# A nanobody against an archaeal nuclease-like protein

The target is a Phage-Barnase-EndoU-ColicinE5/D-RelE like nuclease 3 domain-containing protein from the DPANN group of archaea, or possibly one domain of it. The site spans several strands, with adjoining loops and part of a helix.

Target sequence: MGIIFEVIDKINRKIHLSMERWSHIRQHHPNVEYSEEVRETLLHPDKIIMDEREGVENCFKYFKHKNQKSRFLKVVVRFLNTNGFVLSAHFVRDIR

Starting nanobody (VHH): QVQLQESGGGLVQPGGSLRLSCAASGSIFDLLDFGWYRQDPGKGRELVALIFAEGITEYAGSVKGRFTISRDNAKNTVYLEMSSLKPEDTAVYYCNAFVEDESSELEDFWGQGTQVTVSS

In silico complex, binder last:
Amino acid sequence: MGIIFEVIDKINRKIHLSMERWSHIRQHHPNVEYSEEVRETLLHPDKIIMDEREGVENCFKYFKHKNQKSRFLKVVVRFLNTNGFVLSAHFVRDIR
Amino acid sequence: QVQLQESGGGLVQPGGSLRLSCAASGSIFDLLDFGWYRQDPGKGRELVALIFAEGITEYAGSVKGRFTISRDNAKNTVYLEMSSLKPEDTAVYYCNAFVEDESSELEDFWGQGTQVTVSS
Repeated sequence: MGIIFEVIDKINRKIHLSMERWSHIRQHHPNVEYSEEVRETLLHPDKIIMDEREGVENCFKYFKHKNQKSRFLKVVVRFLNTNGFVLSAHFVRDIR
Repeated sequence: QVQLQESGGGLVQPGGSLRLSCAASGSIFDLLDFGWYRQDPGKGRELVALIFAEGITEYAGSVKGRFTISRDNAKNTVYLEMSSLKPEDTAVYYCNAFVEDESSELEDFWGQGTQVTVSS
């Protein structure tokens, strides 16, 4: 299946965004306009919060030039071993 | 809203096969992502396989090549086909479903589990 990107995060885990998950993000969260916003959040997060769900991490990054009030992109990643899969991404006003 | 019921567990000899089923209630089956987890008593749950709403699958290294996750959207059922079973696969197996809710938060649902025992 198609992959939009694959990145290595700061602790050397591979994370990918599939075409299918990108389509899900675009359909449900159209203000996430560019997959590069997701990629940048994974490479340079402002904060990472561990979810209660096993293997789920929430990566946040501020995008100061977005023309909207919700400017933190939240990227939800599920890890299986050292491989991460982007589940979703959407903008929030605050971290948490 | 979503209720999950596992079935198909049992006692099997090493090298044997089992098929677990997870029947899901509710109208949003096609939107759900599913996972199978397993747990020994007194230990945390281990994720063994995932199947996404669009049909992509992922596996833990310990089961890759031996287990197959699948979904039948017409029957609102997820399967875990297990082959070449080993004693270390002995566990209670749980079906998990998850979806993004209206607030863009993950919401998950759990079944009650089905026992798989691999013993000679």

Every structure and binding outcome here comes from computation rather than experiment. Residues are numbered sequentially along each chain, not by an antibody scheme. Each variant makes replacements in the running best binder and is compared with it.

## CDR2 and its surroundings

What does Y59->L in CDR2 do to the starting design?

Prediction: The variant is predicted to bind far better and becomes the running best. The starting nanobody cannot be placed reliably on the target, whereas L59 now makes a backbone hydrogen bond to target N81. A backbone bond alone does not explain why leucine is favored over tyrosine.

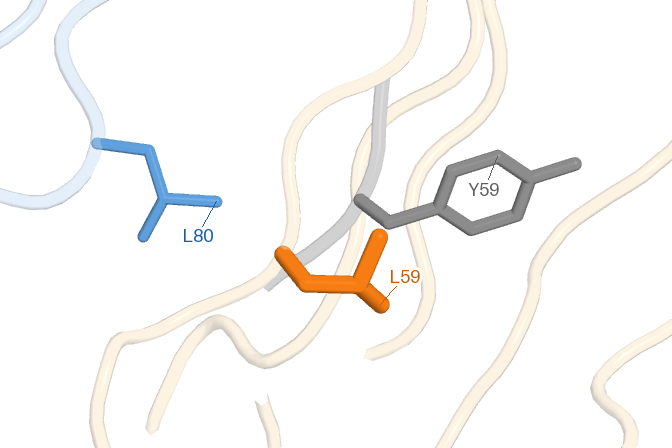
Y59->L is shown with the old side chain in gray, the new one in orange and target L80 in blue. The close-ups each come from a single predicted structure, whose polar contacts are dashed; only those that persist from model to model count as bonds in the text.

How does A53->L in CDR2 fare?

Prediction: It comes out far behind in the prediction. Alanine only grazes target R21, and leucine only grazes target E20 and R21. A larger nonpolar group may suit this charged helix poorly, but such faint contacts leave the size of the loss unexplained.

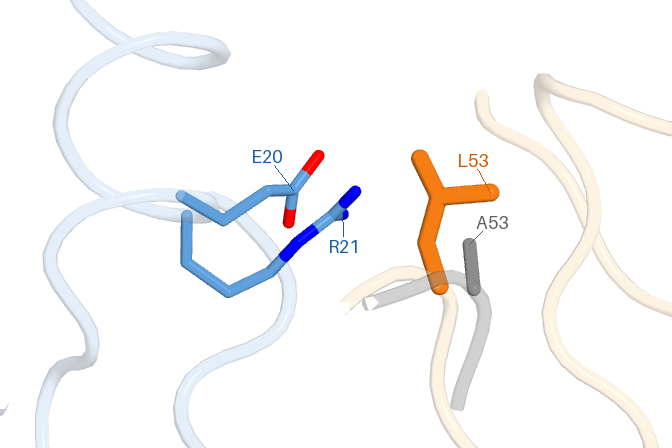
A53->L is shown beside target E20 and R21.

What follows from L59->P?

Prediction: Predicted binding is greatly reduced. The backbone bond to target N81 disappears and the nanobody shifts, with binder L50 moving from target R78 and L80 to F85. Proline has no amide hydrogen and restricts the backbone, either of which could break that bond.

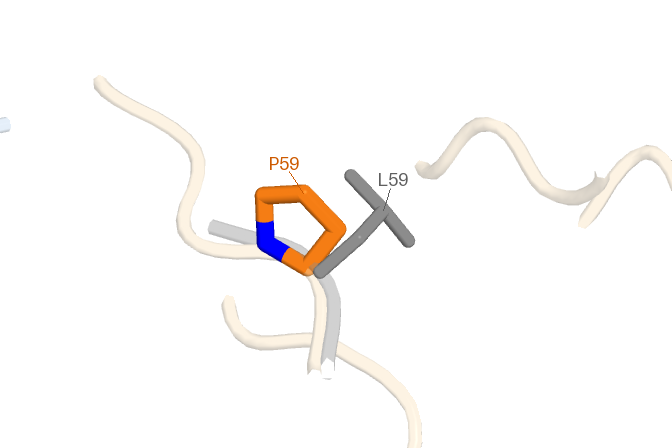
L59->P is shown with the old binder laid onto the new pose.

## CDR3 around target R53 and H90

What happens with L106->Q in CDR3?

Prediction: This is a large predicted loss. Leucine rests against target R53, V56 and L87 and makes a backbone hydrogen bond to R53. With glutamine, no reliable binding arrangement emerges, suggesting that this patch needs a nonpolar side chain.

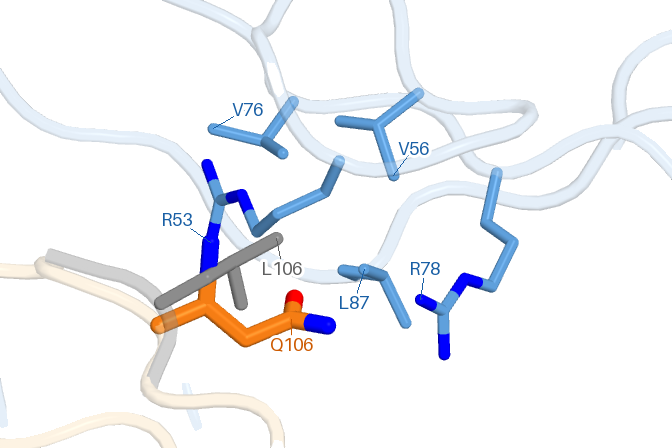
L106->Q is shown among target R53, V56, V76, R78 and L87.

What do S104->G and D108->E do together in CDR3?

Prediction: Predicted binding is essentially unchanged, and neither replacement is kept. Serine lies against target H90, while glycine only brushes H29 and H90. Glutamate at 108 still touches target R53 but moves the salt bridge from R53 to R78. Both replacements may be tolerated, or their effects may cancel.

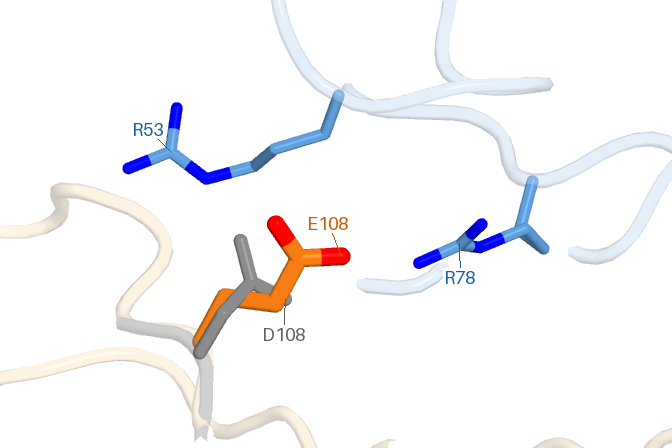
D108->E is shown with target R53 and R78.

## The target's strands and flanking charges

How does L50->Y in CDR2 compare?

Prediction: The variant is predicted to bind worse. Leucine contacts target R78 and L80, while tyrosine reaches R78, F85 and L87. New framework contacts form, but binder E54 loses target S18 and E20, and binder I56 loses target M1. The ring may displace the rest of CDR2.

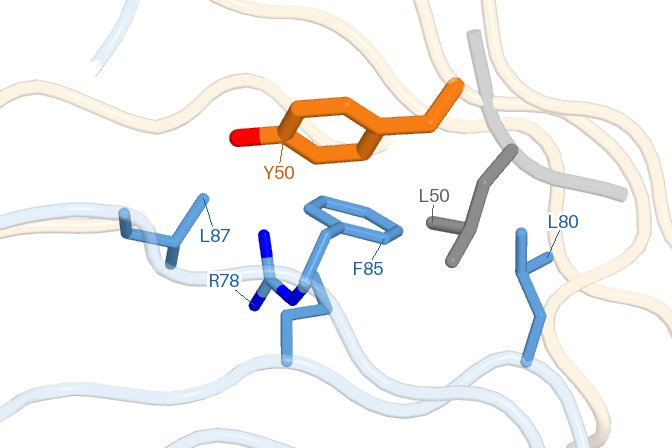
L50->Y is shown against target R78, L80, F85 and L87.

What is the effect of D33->N in CDR1?

Prediction: The nanobody is predicted to bind much more weakly. The salt bridge to target R21 fades to a glancing contact, and binder E54 loses its hydrogen bond to target S18. Asparagine is about the size of aspartate, so the missing charge is the likely cause.

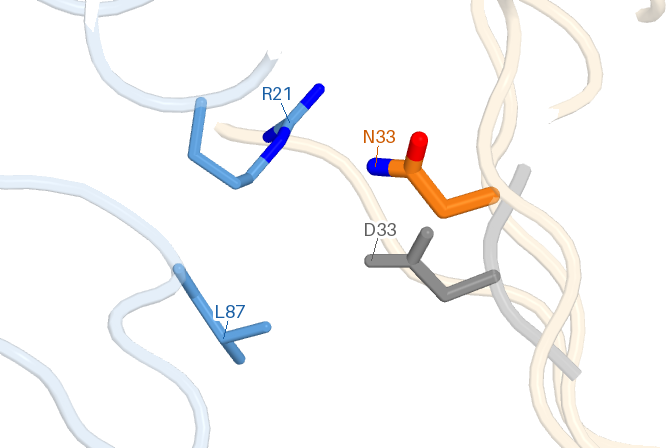
D33->N is shown near target R21 and L87.

Where does D108->G leave the design?

Prediction: It falls far behind in the prediction. Aspartate lies along target R53 and forms a salt bridge with it, but with glycine the nanobody's placement becomes uncertain. Losing the acid and loosening CDR3 could both contribute.

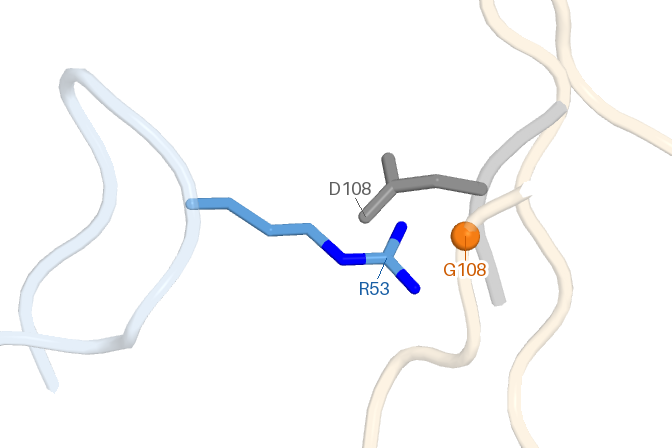
D108->G is shown beside target R53.

What does L50->M bring?

Prediction: It brings a large predicted loss. Methionine keeps the contact with target R78 but not L80, and binder E58 and G61 lose their hydrogen bonds to target N81. Together with the tyrosine result, this suggests that leucine's compact, branched shape helps seat its neighbors.

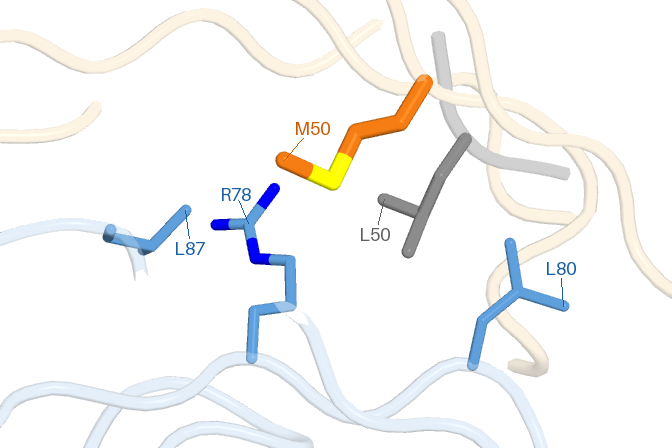
L50->M is shown with target R78, L80 and L87.

How does S104->Y fare?

Prediction: Predicted binding is sharply reduced. Tyrosine keeps serine's contact with target H90 and adds H29, yet binder E58 loses its hydrogen bond to target N81. The bulky ring may disturb the fit elsewhere, so extra local contact need not help.

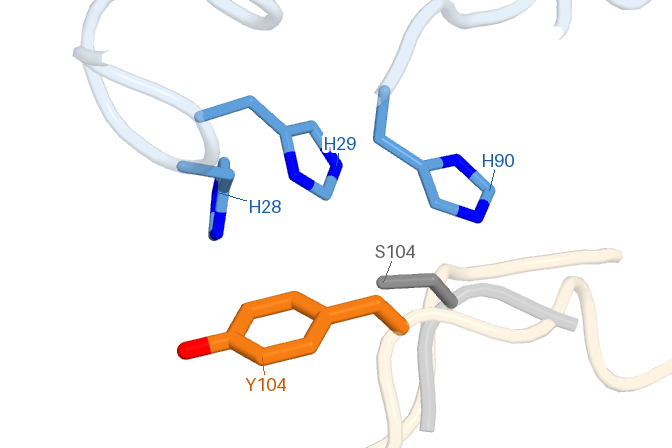
S104->Y is shown beside target H28, H29 and H90.

## Around target F85 and L87

What comes of pairing F52->L with L59->E in CDR2?

Prediction: The pair is predicted to bind more tightly, and both replacements enter the running best. Phenylalanine at 52 touches target F85 and L87, whereas leucine touches only F85. Glutamate at 59 preserves the backbone bond to target N81, and binder L50 trades target L80 for F85. CDR2 may settle better, but neither replacement can be credited alone.

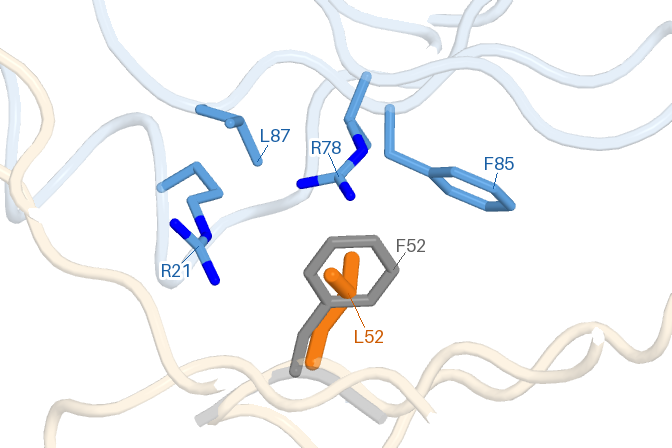
F52->L is shown with target R21, R78, F85 and L87.

What does L106->I do?

Prediction: It comes out about level in the prediction, so leucine stays. Isoleucine retains the backbone bond and contact with target R53, while exchanging target V56 and L87 for V76. Set beside the glutamine variant, this suggests that nonpolar character matters more here than exact branching.

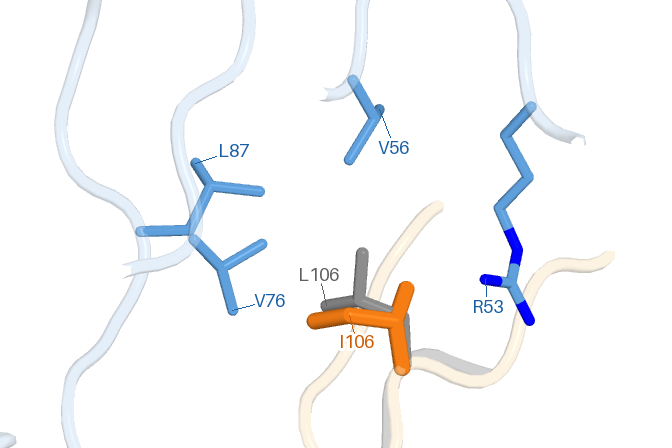
L106->I is shown among target R53, V56, V76 and L87.

What happens when D33->W accompanies L50->F?

Prediction: The variant is predicted to bind far worse. Tryptophan contacts target R78 and L87 but gives up the salt bridge to R21, and binder E54 loses its own bridge to that arginine. Phenylalanine adds target L80 to leucine's contacts with R78 and F85. Lost charge pairing and crowding are both plausible causes.

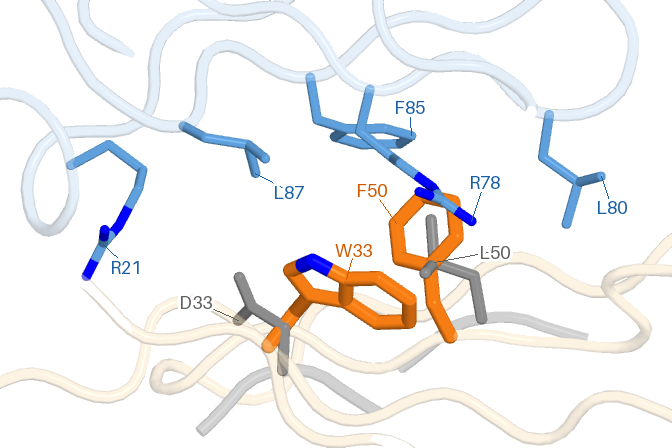
D33->W and L50->F are shown with target R21, R78, L80, F85 and L87.

How does E54->T in the binder's CDR2 compare?

Prediction: The predicted loss is large. Glutamate touches target M1, E20 and R21, with a hydrogen bond to S18 and a salt bridge to R21. Threonine keeps only the E20 contact, probably because it lacks both the reach and the charge.

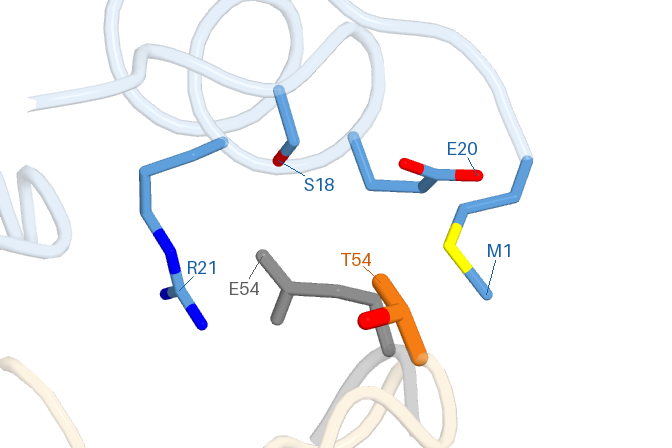
Binder E54->T is shown with target M1, S18, E20 and R21.

What is the effect of F98->L in CDR3?

Prediction: Predicted binding is improved, and this variant becomes the running best. Phenylalanine presses against target R78 and L87, while leucine only skims R53, R78 and L87. Binder L106 also loses target V56 and L87. The contacts do not explain the gain, though relief of crowding is one possibility.

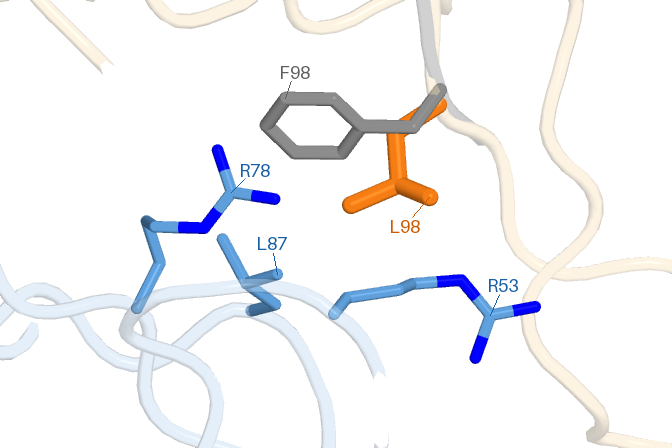
F98->L is shown near target R53, R78 and L87.

## CDR2 and CDR3 across the site

What do I56->L in CDR2 and E100->H in CDR3 do together?

Prediction: They come out behind in the prediction. Binder position 56 keeps its contacts with target M1, H16 and F85. Histidine at 100 touches target L87 and S88 but lacks glutamate's hydrogen bonds to H29 and S88. Those bonds are a plausible cause, although neither replacement is tested alone.

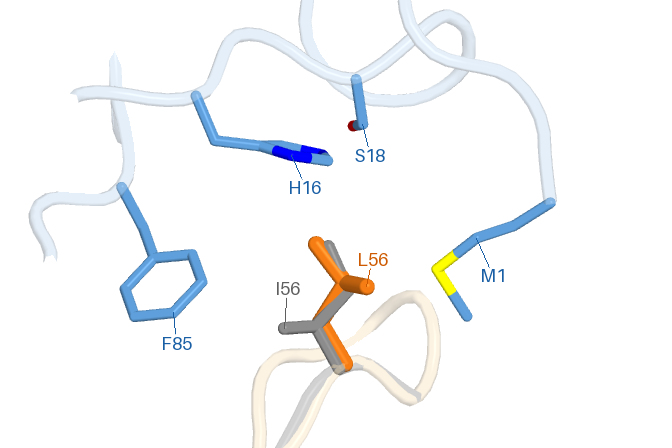
I56->L is shown against target M1, H16, S18 and F85.

What follows from L50->F with L52->P?

Prediction: The variant is predicted to bind much more weakly. Both positions still touch target F85, but phenylalanine leaves target R78 for F79 and L80. Binder E54 loses its bonds to target S18 and R21, and binder I56 loses target M1. The ring, the proline or both may distort CDR2.

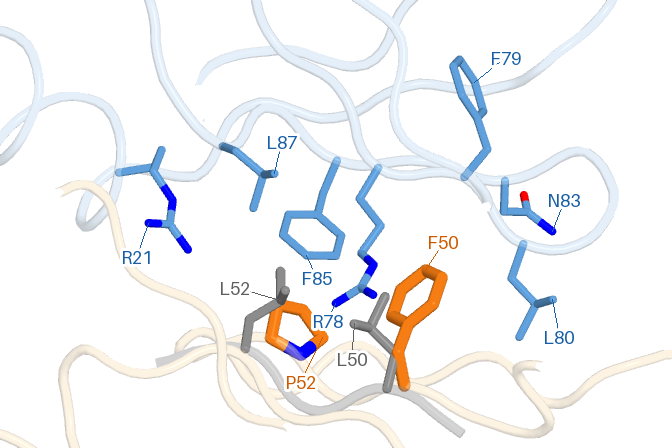
L50->F and L52->P are shown with target R21, R78, F79, L80, N83, F85 and L87.

How does E105->D in CDR3 fare?

Prediction: Predicted binding stays about the same, and glutamate is retained. It makes only a marginal contact with target K74, and the shorter aspartate has no lasting partner. This side chain probably contributes little.

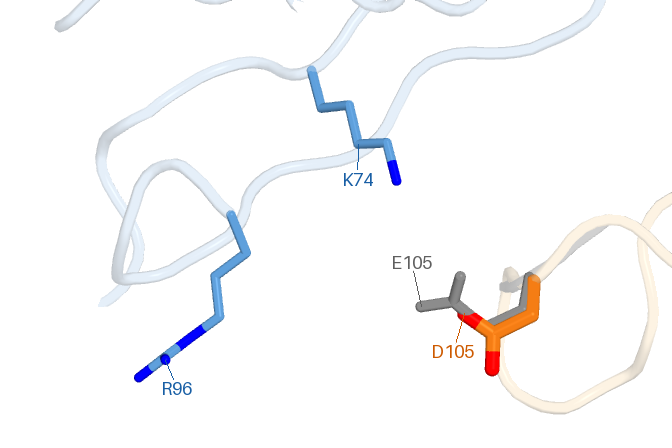
E105->D is shown with target K74 and R96.

## The whole interface

The best design overall carries F52->L, Y59->E and F98->L. It is predicted to bind far better than the start, and its interface is modelled with confidence.

Final sequence: QVQLQESGGGLVQPGGSLRLSCAASGSIFDLLDFGWYRQDPGKGRELVALILAEGITEEAGSVKGRFTISRDNAKNTVYLEMSSLKPEDTAVYYCNALVEDESSELEDFWGQGTQVTVSS

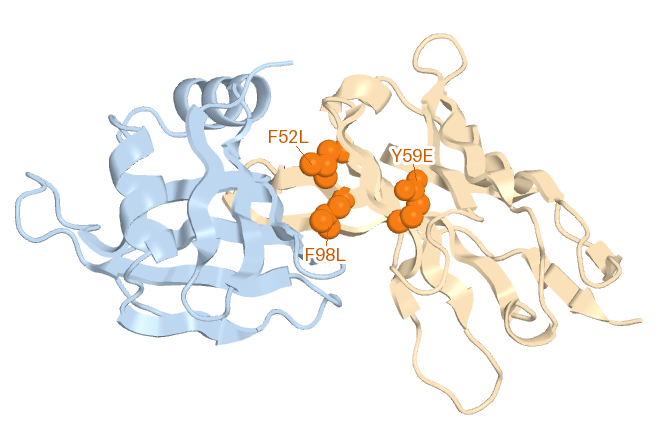
The final complex is shown with the target in pale blue, the binder in pale orange and side chains that differ from the start as orange spheres.

The predictions favor acidic binder residues facing the target's arginines: D33 and E54 at target R21, and D108 at target R53. Binder E54 also hydrogen-bonds to target S18, and binder E100 to target H29 and S88.

Over the strands, they favor medium-sized, branched nonpolar side chains. Binder L50, L52 and I56 gather around target F85, leucine is preferred to phenylalanine at binder 98, and either leucine or isoleucine serves at binder 106. Target N81 takes hydrogen bonds from binder E58 and from the backbone at E59 and G61. Both leucine and glutamate support that bond at 59.

The predictions argue against removing the acid at binder 33, 54 or 108, and against tyrosine or methionine at 50, leucine at 53, tyrosine or proline at 59, tyrosine at 104 and glutamine at 106. Overall, they favor modest side chains that preserve the charge pairs and hydrogen bonds over bulky ones that simply touch more of the target.